# Designing a minibinder for holo-[acyl-carrier-protein] synthase

The surface this minibinder covers is a stretch of helices and loops where aromatic and aliphatic side chains lie among many lysines. It belongs to holo-[acyl-carrier-protein] synthase from *Malacoplasma iowae*.

Target sequence: MKYTCGVDIVLNDRFKTYDIKKVKFILTENEYLEYLKKDDLYKPIFLAGRWAAKEAIFKAISKSSNKTISKNIEIVNDNDGKPICTNINNVSVSISHEKKYTIAFAIYEHNN

Starting binder, 82 residues: GSSSEDESVWGAESYELDRLFQEAERFVAQENEENQAFLYQLFYDVLDLSEEEVLARLEALRPSISPEAYEAMAKFIRFMFA

Every structure and outcome here is computed, with nothing measured at the bench. Each mutant is built on, and compared with, the best design so far, called the baseline.

## Around the target's Lys24 and Phe25

Say we put lysine in place of Ser14, a binder residue on helix 2 that only grazes target Lys24. Gain, loss, or no real change? A large predicted loss, with no reliable placement of the binder. A long, positive side chain probably suits this lysine-rich neighbourhood poorly.

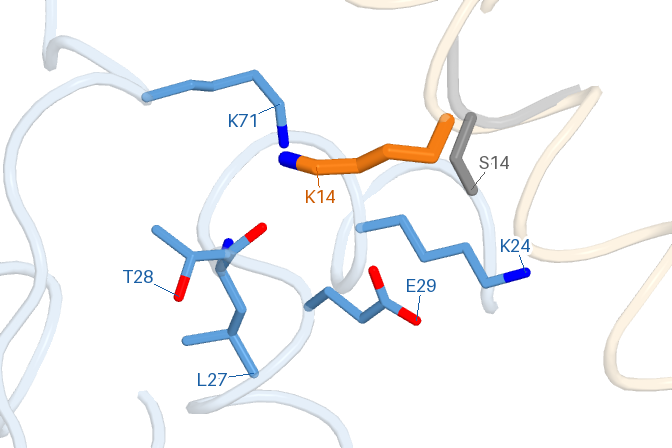
Lysine (orange) in place of Ser14 (gray), overlaid on the baseline pose, with target Lys24, Leu27, Thr28, Glu29 and Lys71 in blue. In every panel, a dashed line is a polar contact in that particular model; the text follows the consensus of the predictions, so the two can differ.

Is the binder improved by lysine in place of Glu25, which brushes target Thr68, plus phenylalanine in place of Met80, which rests on target Lys22 and Phe25? It appears not; predicted binding worsens. Phe80 keeps both partners and adds a backbone hydrogen bond to target Lys21, so the contacts do not explain the loss.

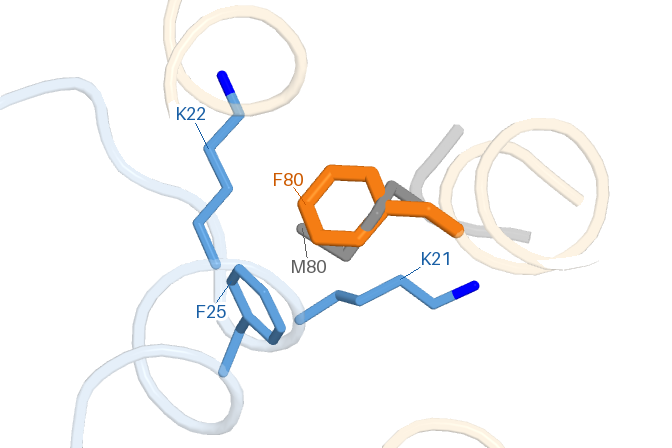
Phenylalanine in place of Met80, beside target Lys21, Lys22 and Phe25.

Does methionine in place of Phe43, on helix 3 at the fringe of target Phe25, favour or disfavour binding? In the model, it does neither. Methionine makes similarly faint contact, suggesting that another hydrophobic side chain can serve here. The baseline keeps Phe43.

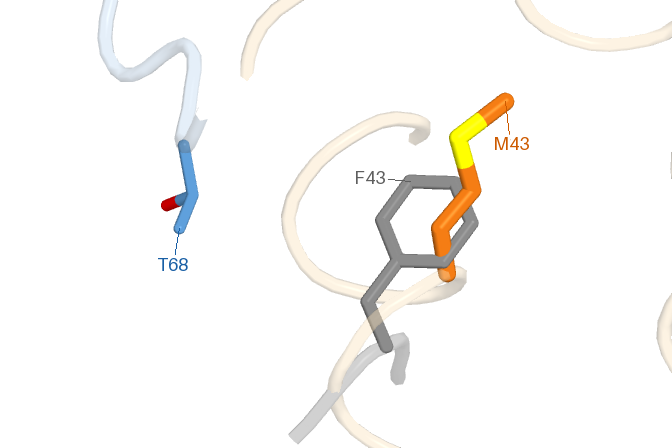
Methionine in place of Phe43, near target Thr68.

## The target's Arg14, Trp51 and Lys71

Binder Asp48 forms a salt bridge with target Arg14 and a hydrogen bond with target Tyr18. Should glutamate in its place count as a gain? No, predicted binding is about the same, and Asp48 stays. Both interactions survive, so the carboxylate seems to matter more than its reach.

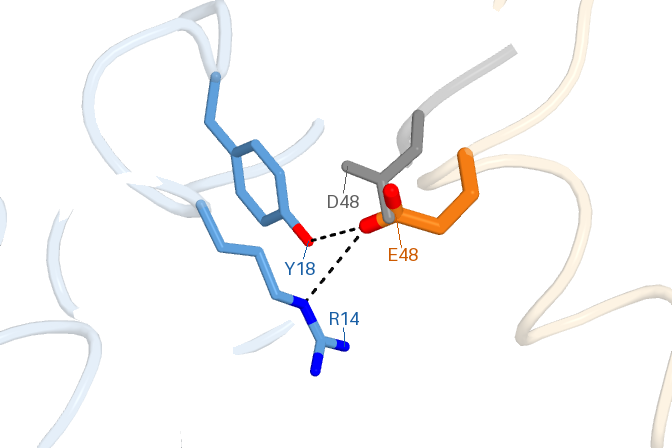
Glutamate in place of Asp48, with target Arg14 and Tyr18.

Binder Val46 skims target Lys22, while Leu47 nestles among the target's Tyr18, Lys22, Ile26 and Trp51. Does glutamine in place of Val46, with tyrosine in place of Leu47, enhance affinity, reduce it or leave it alone? It sharply reduces predicted affinity, and no dependable complex emerges. Tyrosine may overfill the pocket, though either swap could be responsible.

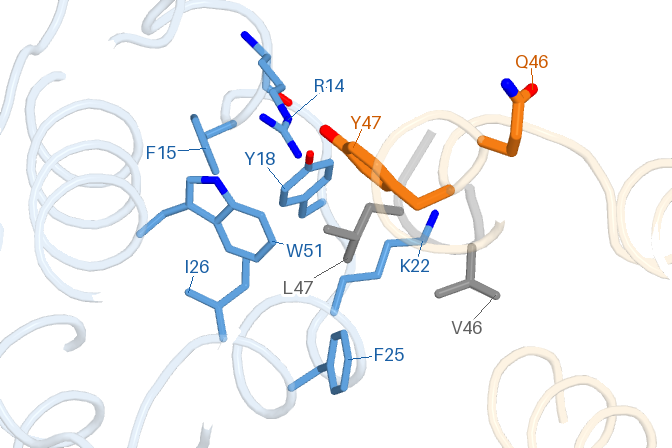
Tyrosine in place of Leu47 and glutamine in place of Val46, overlaid on the baseline pose near target Tyr18, Lys22, Ile26 and Trp51.

Can we safely order asparagine in place of Asp18, the binder's salt-bridge partner for target Lys71? No, binding is expected to drop steeply, and the binder's position becomes uncertain. Asparagine is similar in size but neutral, which points to the lost charge.

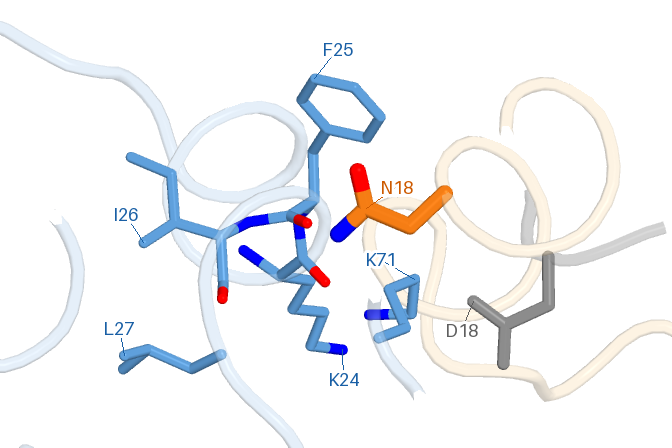
Asparagine in place of Asp18, overlaid on the baseline pose near target Lys24, Phe25 and Lys71.

## From the target's Lys21 to Glu29

Binder Val9, in a loop, makes a backbone hydrogen bond to target Lys24, and Ala29 has no lasting target contact. Say we put threonine in place of Val9 and proline in place of Ala29: gain, loss, or no change? A predicted gain, and both swaps enter the baseline. Thr9 keeps the bond, Pro29 stays off the target, and binder Phe21 now leans on target Lys71. That contact also appears in mutants that bring no gain, so the cause is unclear.

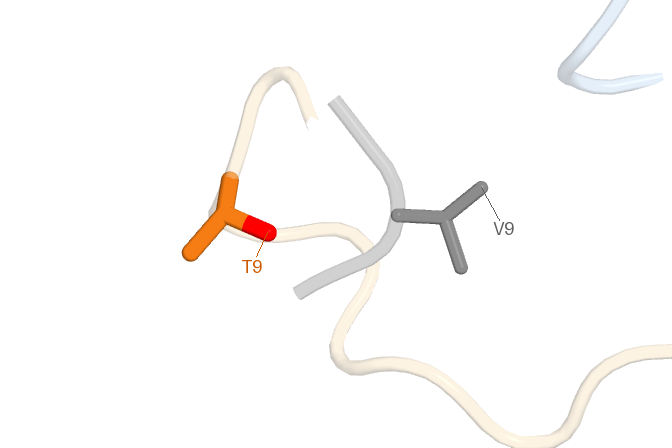
Threonine in place of Val9, with the previous binder overlaid on the new pose.

Is the binder improved by leucine in place of Phe76, which lies against target Phe25 from helix 5? It appears not; modelled binding is far worse. Leu76 loses hold of the target, the binder shifts, and its Thr9 and Trp10 lose backbone bonds to target Lys24. The aromatic pairing probably helps seat the whole binder.

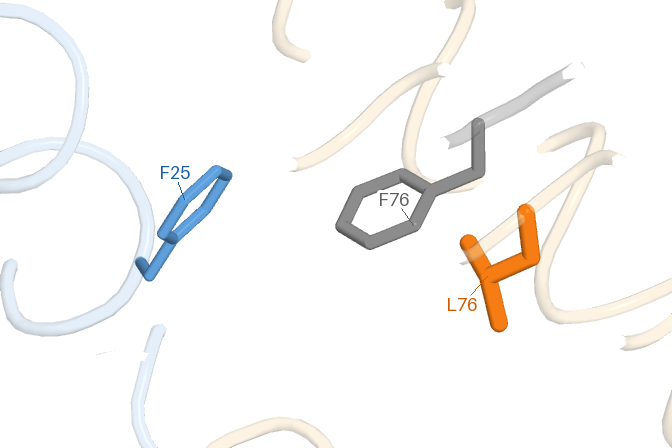
Leucine in place of Phe76, beside target Phe25.

Does glycine in place of Ser14, still only grazing target Lys24, favour or disfavour binding? It favours predicted binding and joins the baseline. Gly14 itself makes little contact, but binder Leu17 now reaches target Lys21 and Lys24, and binder Glu13 moves its salt bridge from the first lysine to the second. Given the earlier result with lysine here, a smaller residue plausibly lets helix 2 settle closer.

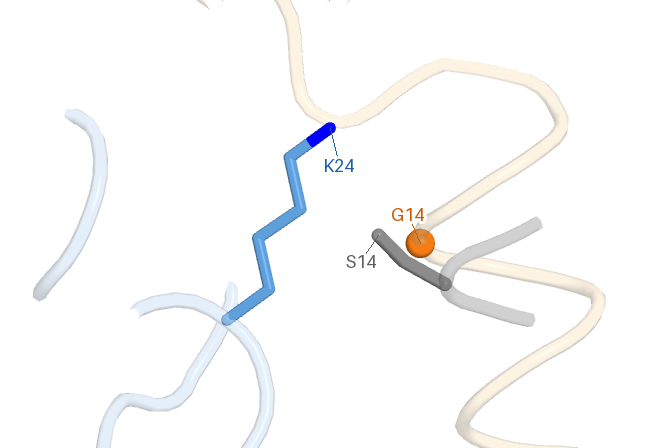
Glycine in place of Ser14, beside target Lys24.

Should valine in place of Tyr15, which hydrogen-bonds to target Glu29, count as a gain? No, the prediction is neutral, and Tyr15 stays. Valine makes no persistent target contact, so that bond seems dispensable.

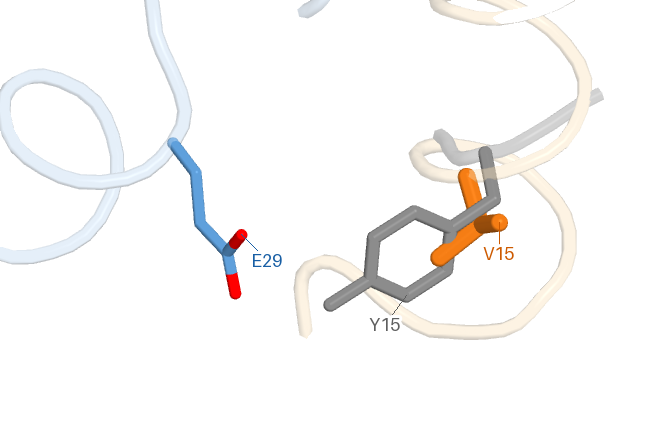
Valine in place of Tyr15, near target Glu29.

## The Trp51 pocket and target Lys21

Binder Glu25 now hydrogen-bonds to target Asn72, and Leu47 touches target Phe25 along with its earlier partners. Can we order proline in place of Glu25 and methionine in place of Leu47 without worry? No, computed binding falls sharply, leaving no trustworthy docked arrangement. Proline may distort helix 2, or methionine may fit the pocket poorly; this mutant cannot separate the two.

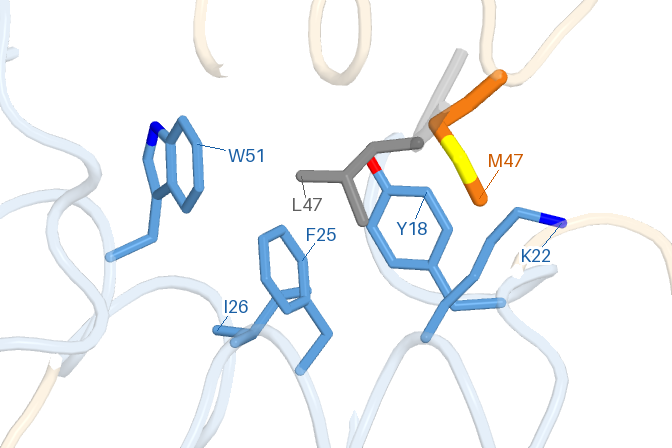
Methionine in place of Leu47, overlaid on the baseline pose among target Tyr18, Lys22, Phe25, Ile26 and Trp51.

Binder Phe79 both presses against target Lys21 and makes a backbone hydrogen bond to it. With valine in its place, do we get a gain, a loss or no change? A predicted loss. The bond remains but the packing goes, and binder Leu17 loses contact with target Lys24 and Phe25. Valine is probably too short to cover the lysine's hydrocarbon stem.

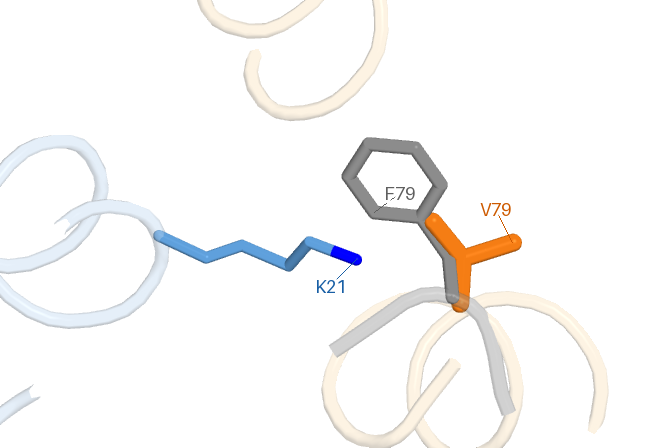
Valine in place of Phe79, beside target Lys21.

Is histidine in place of Leu47, with its five target neighbours, affinity-enhancing, affinity-reducing or neutral? Affinity-reducing, by prediction. His47 keeps the target's Phe25, Ile26 and Trp51 but loses Tyr18 and Lys22. This single swap suggests that the largely nonpolar pocket prefers leucine to a polar ring.

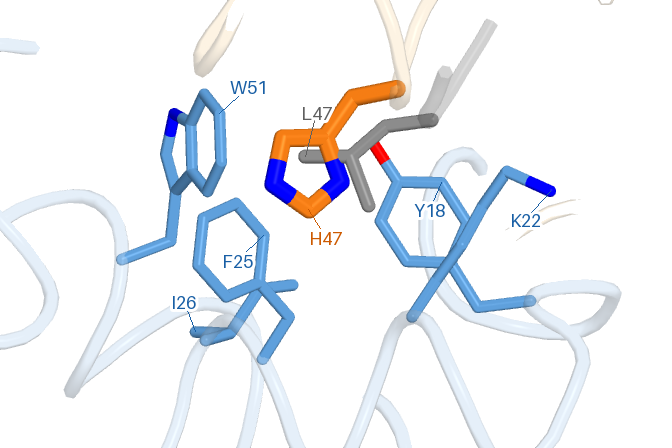
Histidine in place of Leu47, among target Tyr18, Lys22, Phe25, Ile26 and Trp51.

Is the binder improved by tyrosine in place of Ala82, its terminal residue, which has a backbone hydrogen bond to target Lys21? It appears not; predicted binding hardly changes, and Ala82 stays. Tyr82 keeps the bond, which presumably depends little on the side chain.

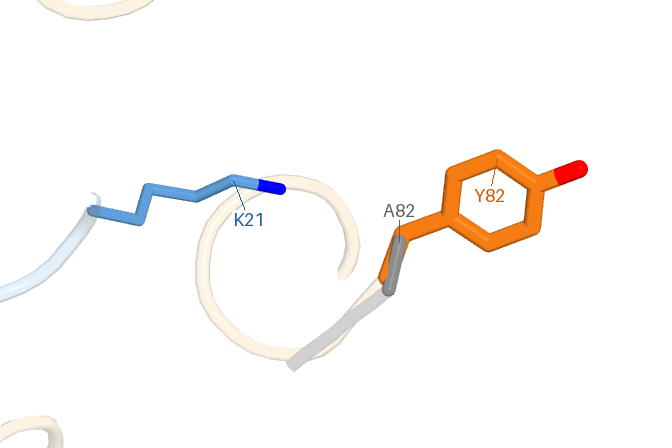
Tyrosine in place of Ala82, beside target Lys21.

Does methionine in place of Leu17, which lies across target Lys21, Lys24 and Phe25, help or hurt binding? Neither, in the model, so Leu17 remains. Met17 holds the latter two, while binder Glu13 returns its salt bridge to target Lys21. A similarly sized hydrophobic residue seems sufficient.

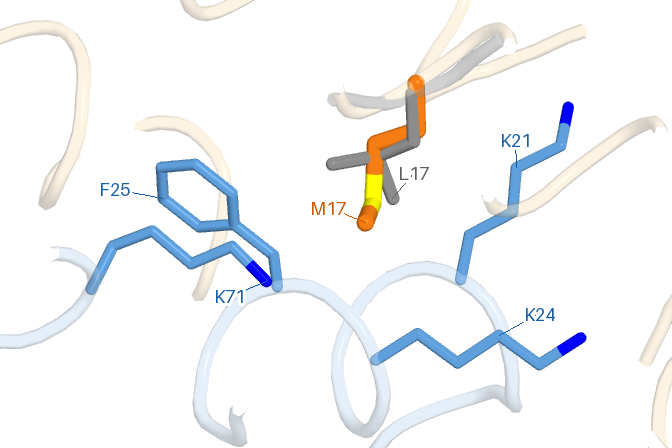
Methionine in place of Leu17, with target Lys21, Lys24, Phe25 and Lys71.

## The binder's first helix and target Arg14

Binder Asp6 makes a backbone hydrogen bond to target Lys24, and Asp48 engages target Arg14 and Tyr18. Should phenylalanine in place of Asp6, with isoleucine in place of Asp48, count as a gain? No, it loses predicted binding. Phe6 has no stable target contact, Ile48 loses both polar interactions, and binder Glu7, Thr9 and Glu13 also shed contacts. Removing the acid beside Arg14 is a plausible cost, but neither swap is tested alone.

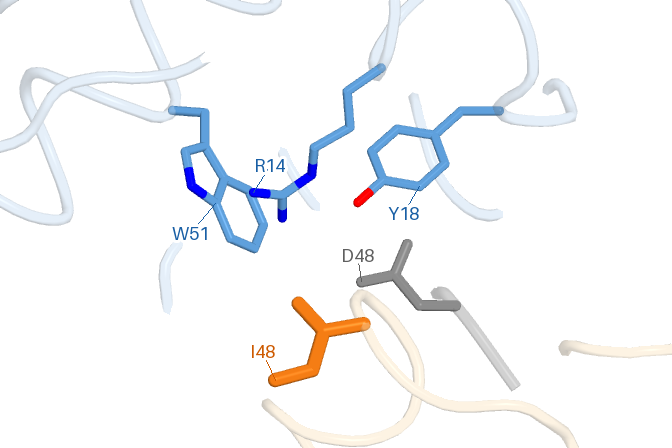
Isoleucine in place of Asp48, near target Arg14, Tyr18 and Trp51.

Binder Ser2 has no regular partner, while Glu7 touches target Ile20 and makes a backbone hydrogen bond to target Tyr32. Can we order asparagine in place of Ser2 and leucine in place of Glu7 without losing binding? Yes, binding is expected to hold steady, though the baseline is unchanged. Neither new residue settles on the target, and binder Asp6 and Thr9 lose their backbone bonds to target Lys24, suggesting that these edge contacts contribute little.

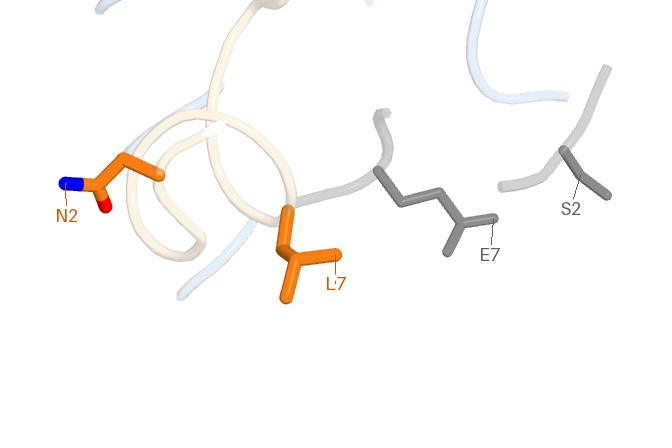
Leucine in place of Glu7 and asparagine in place of Ser2, with the previous binder overlaid on the new pose.

## The whole interface

The best design carries threonine in place of Val9, glycine in place of Ser14 and proline in place of Ala29. It is predicted to bind far better than the start, and its interface is modelled with confidence.

Final sequence: GSSSEDESTWGAEGYELDRLFQEAERFVPQENEENQAFLYQLFYDVLDLSEEEVLARLEALRPSISPEAYEAMAKFIRFMFA

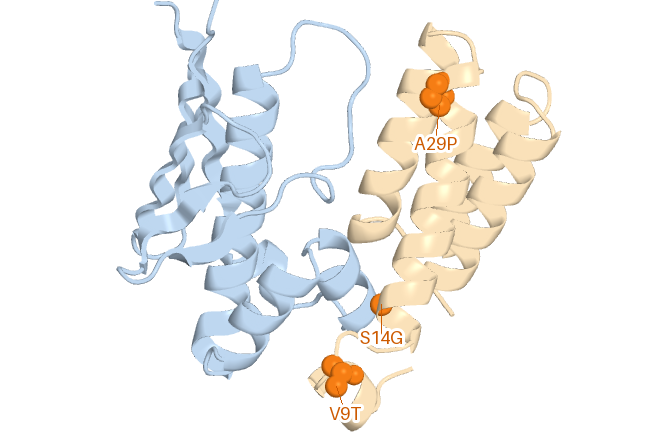
The final complex, with the target pale blue, the binder pale orange and side chains that differ from the start as orange spheres.

The predictions favour a hydrophobic cluster around target Phe25, with the binder supplying an aromatic ring at 76 and leucine at 47, which also reaches target Trp51. Binder positions 17 and 43 belong to this cluster but tolerate methionine, and phenylalanine at 79 covers target Lys21. Binder Trp10, Phe21 and Tyr44 make broad contacts too, though no swap tests them.

Around that core, the predictions favour an acid at binder position 18, facing target Lys71, and probably another at 48, where aspartate and glutamate both pair with target Arg14. Binder position 14 does best with glycine, while Thr9 and Pro29 are supported only as a pair. The binder changes to avoid are lysine at 14, loss of the charge at 18, histidine at 47, and smaller aliphatic side chains at 76 or 79.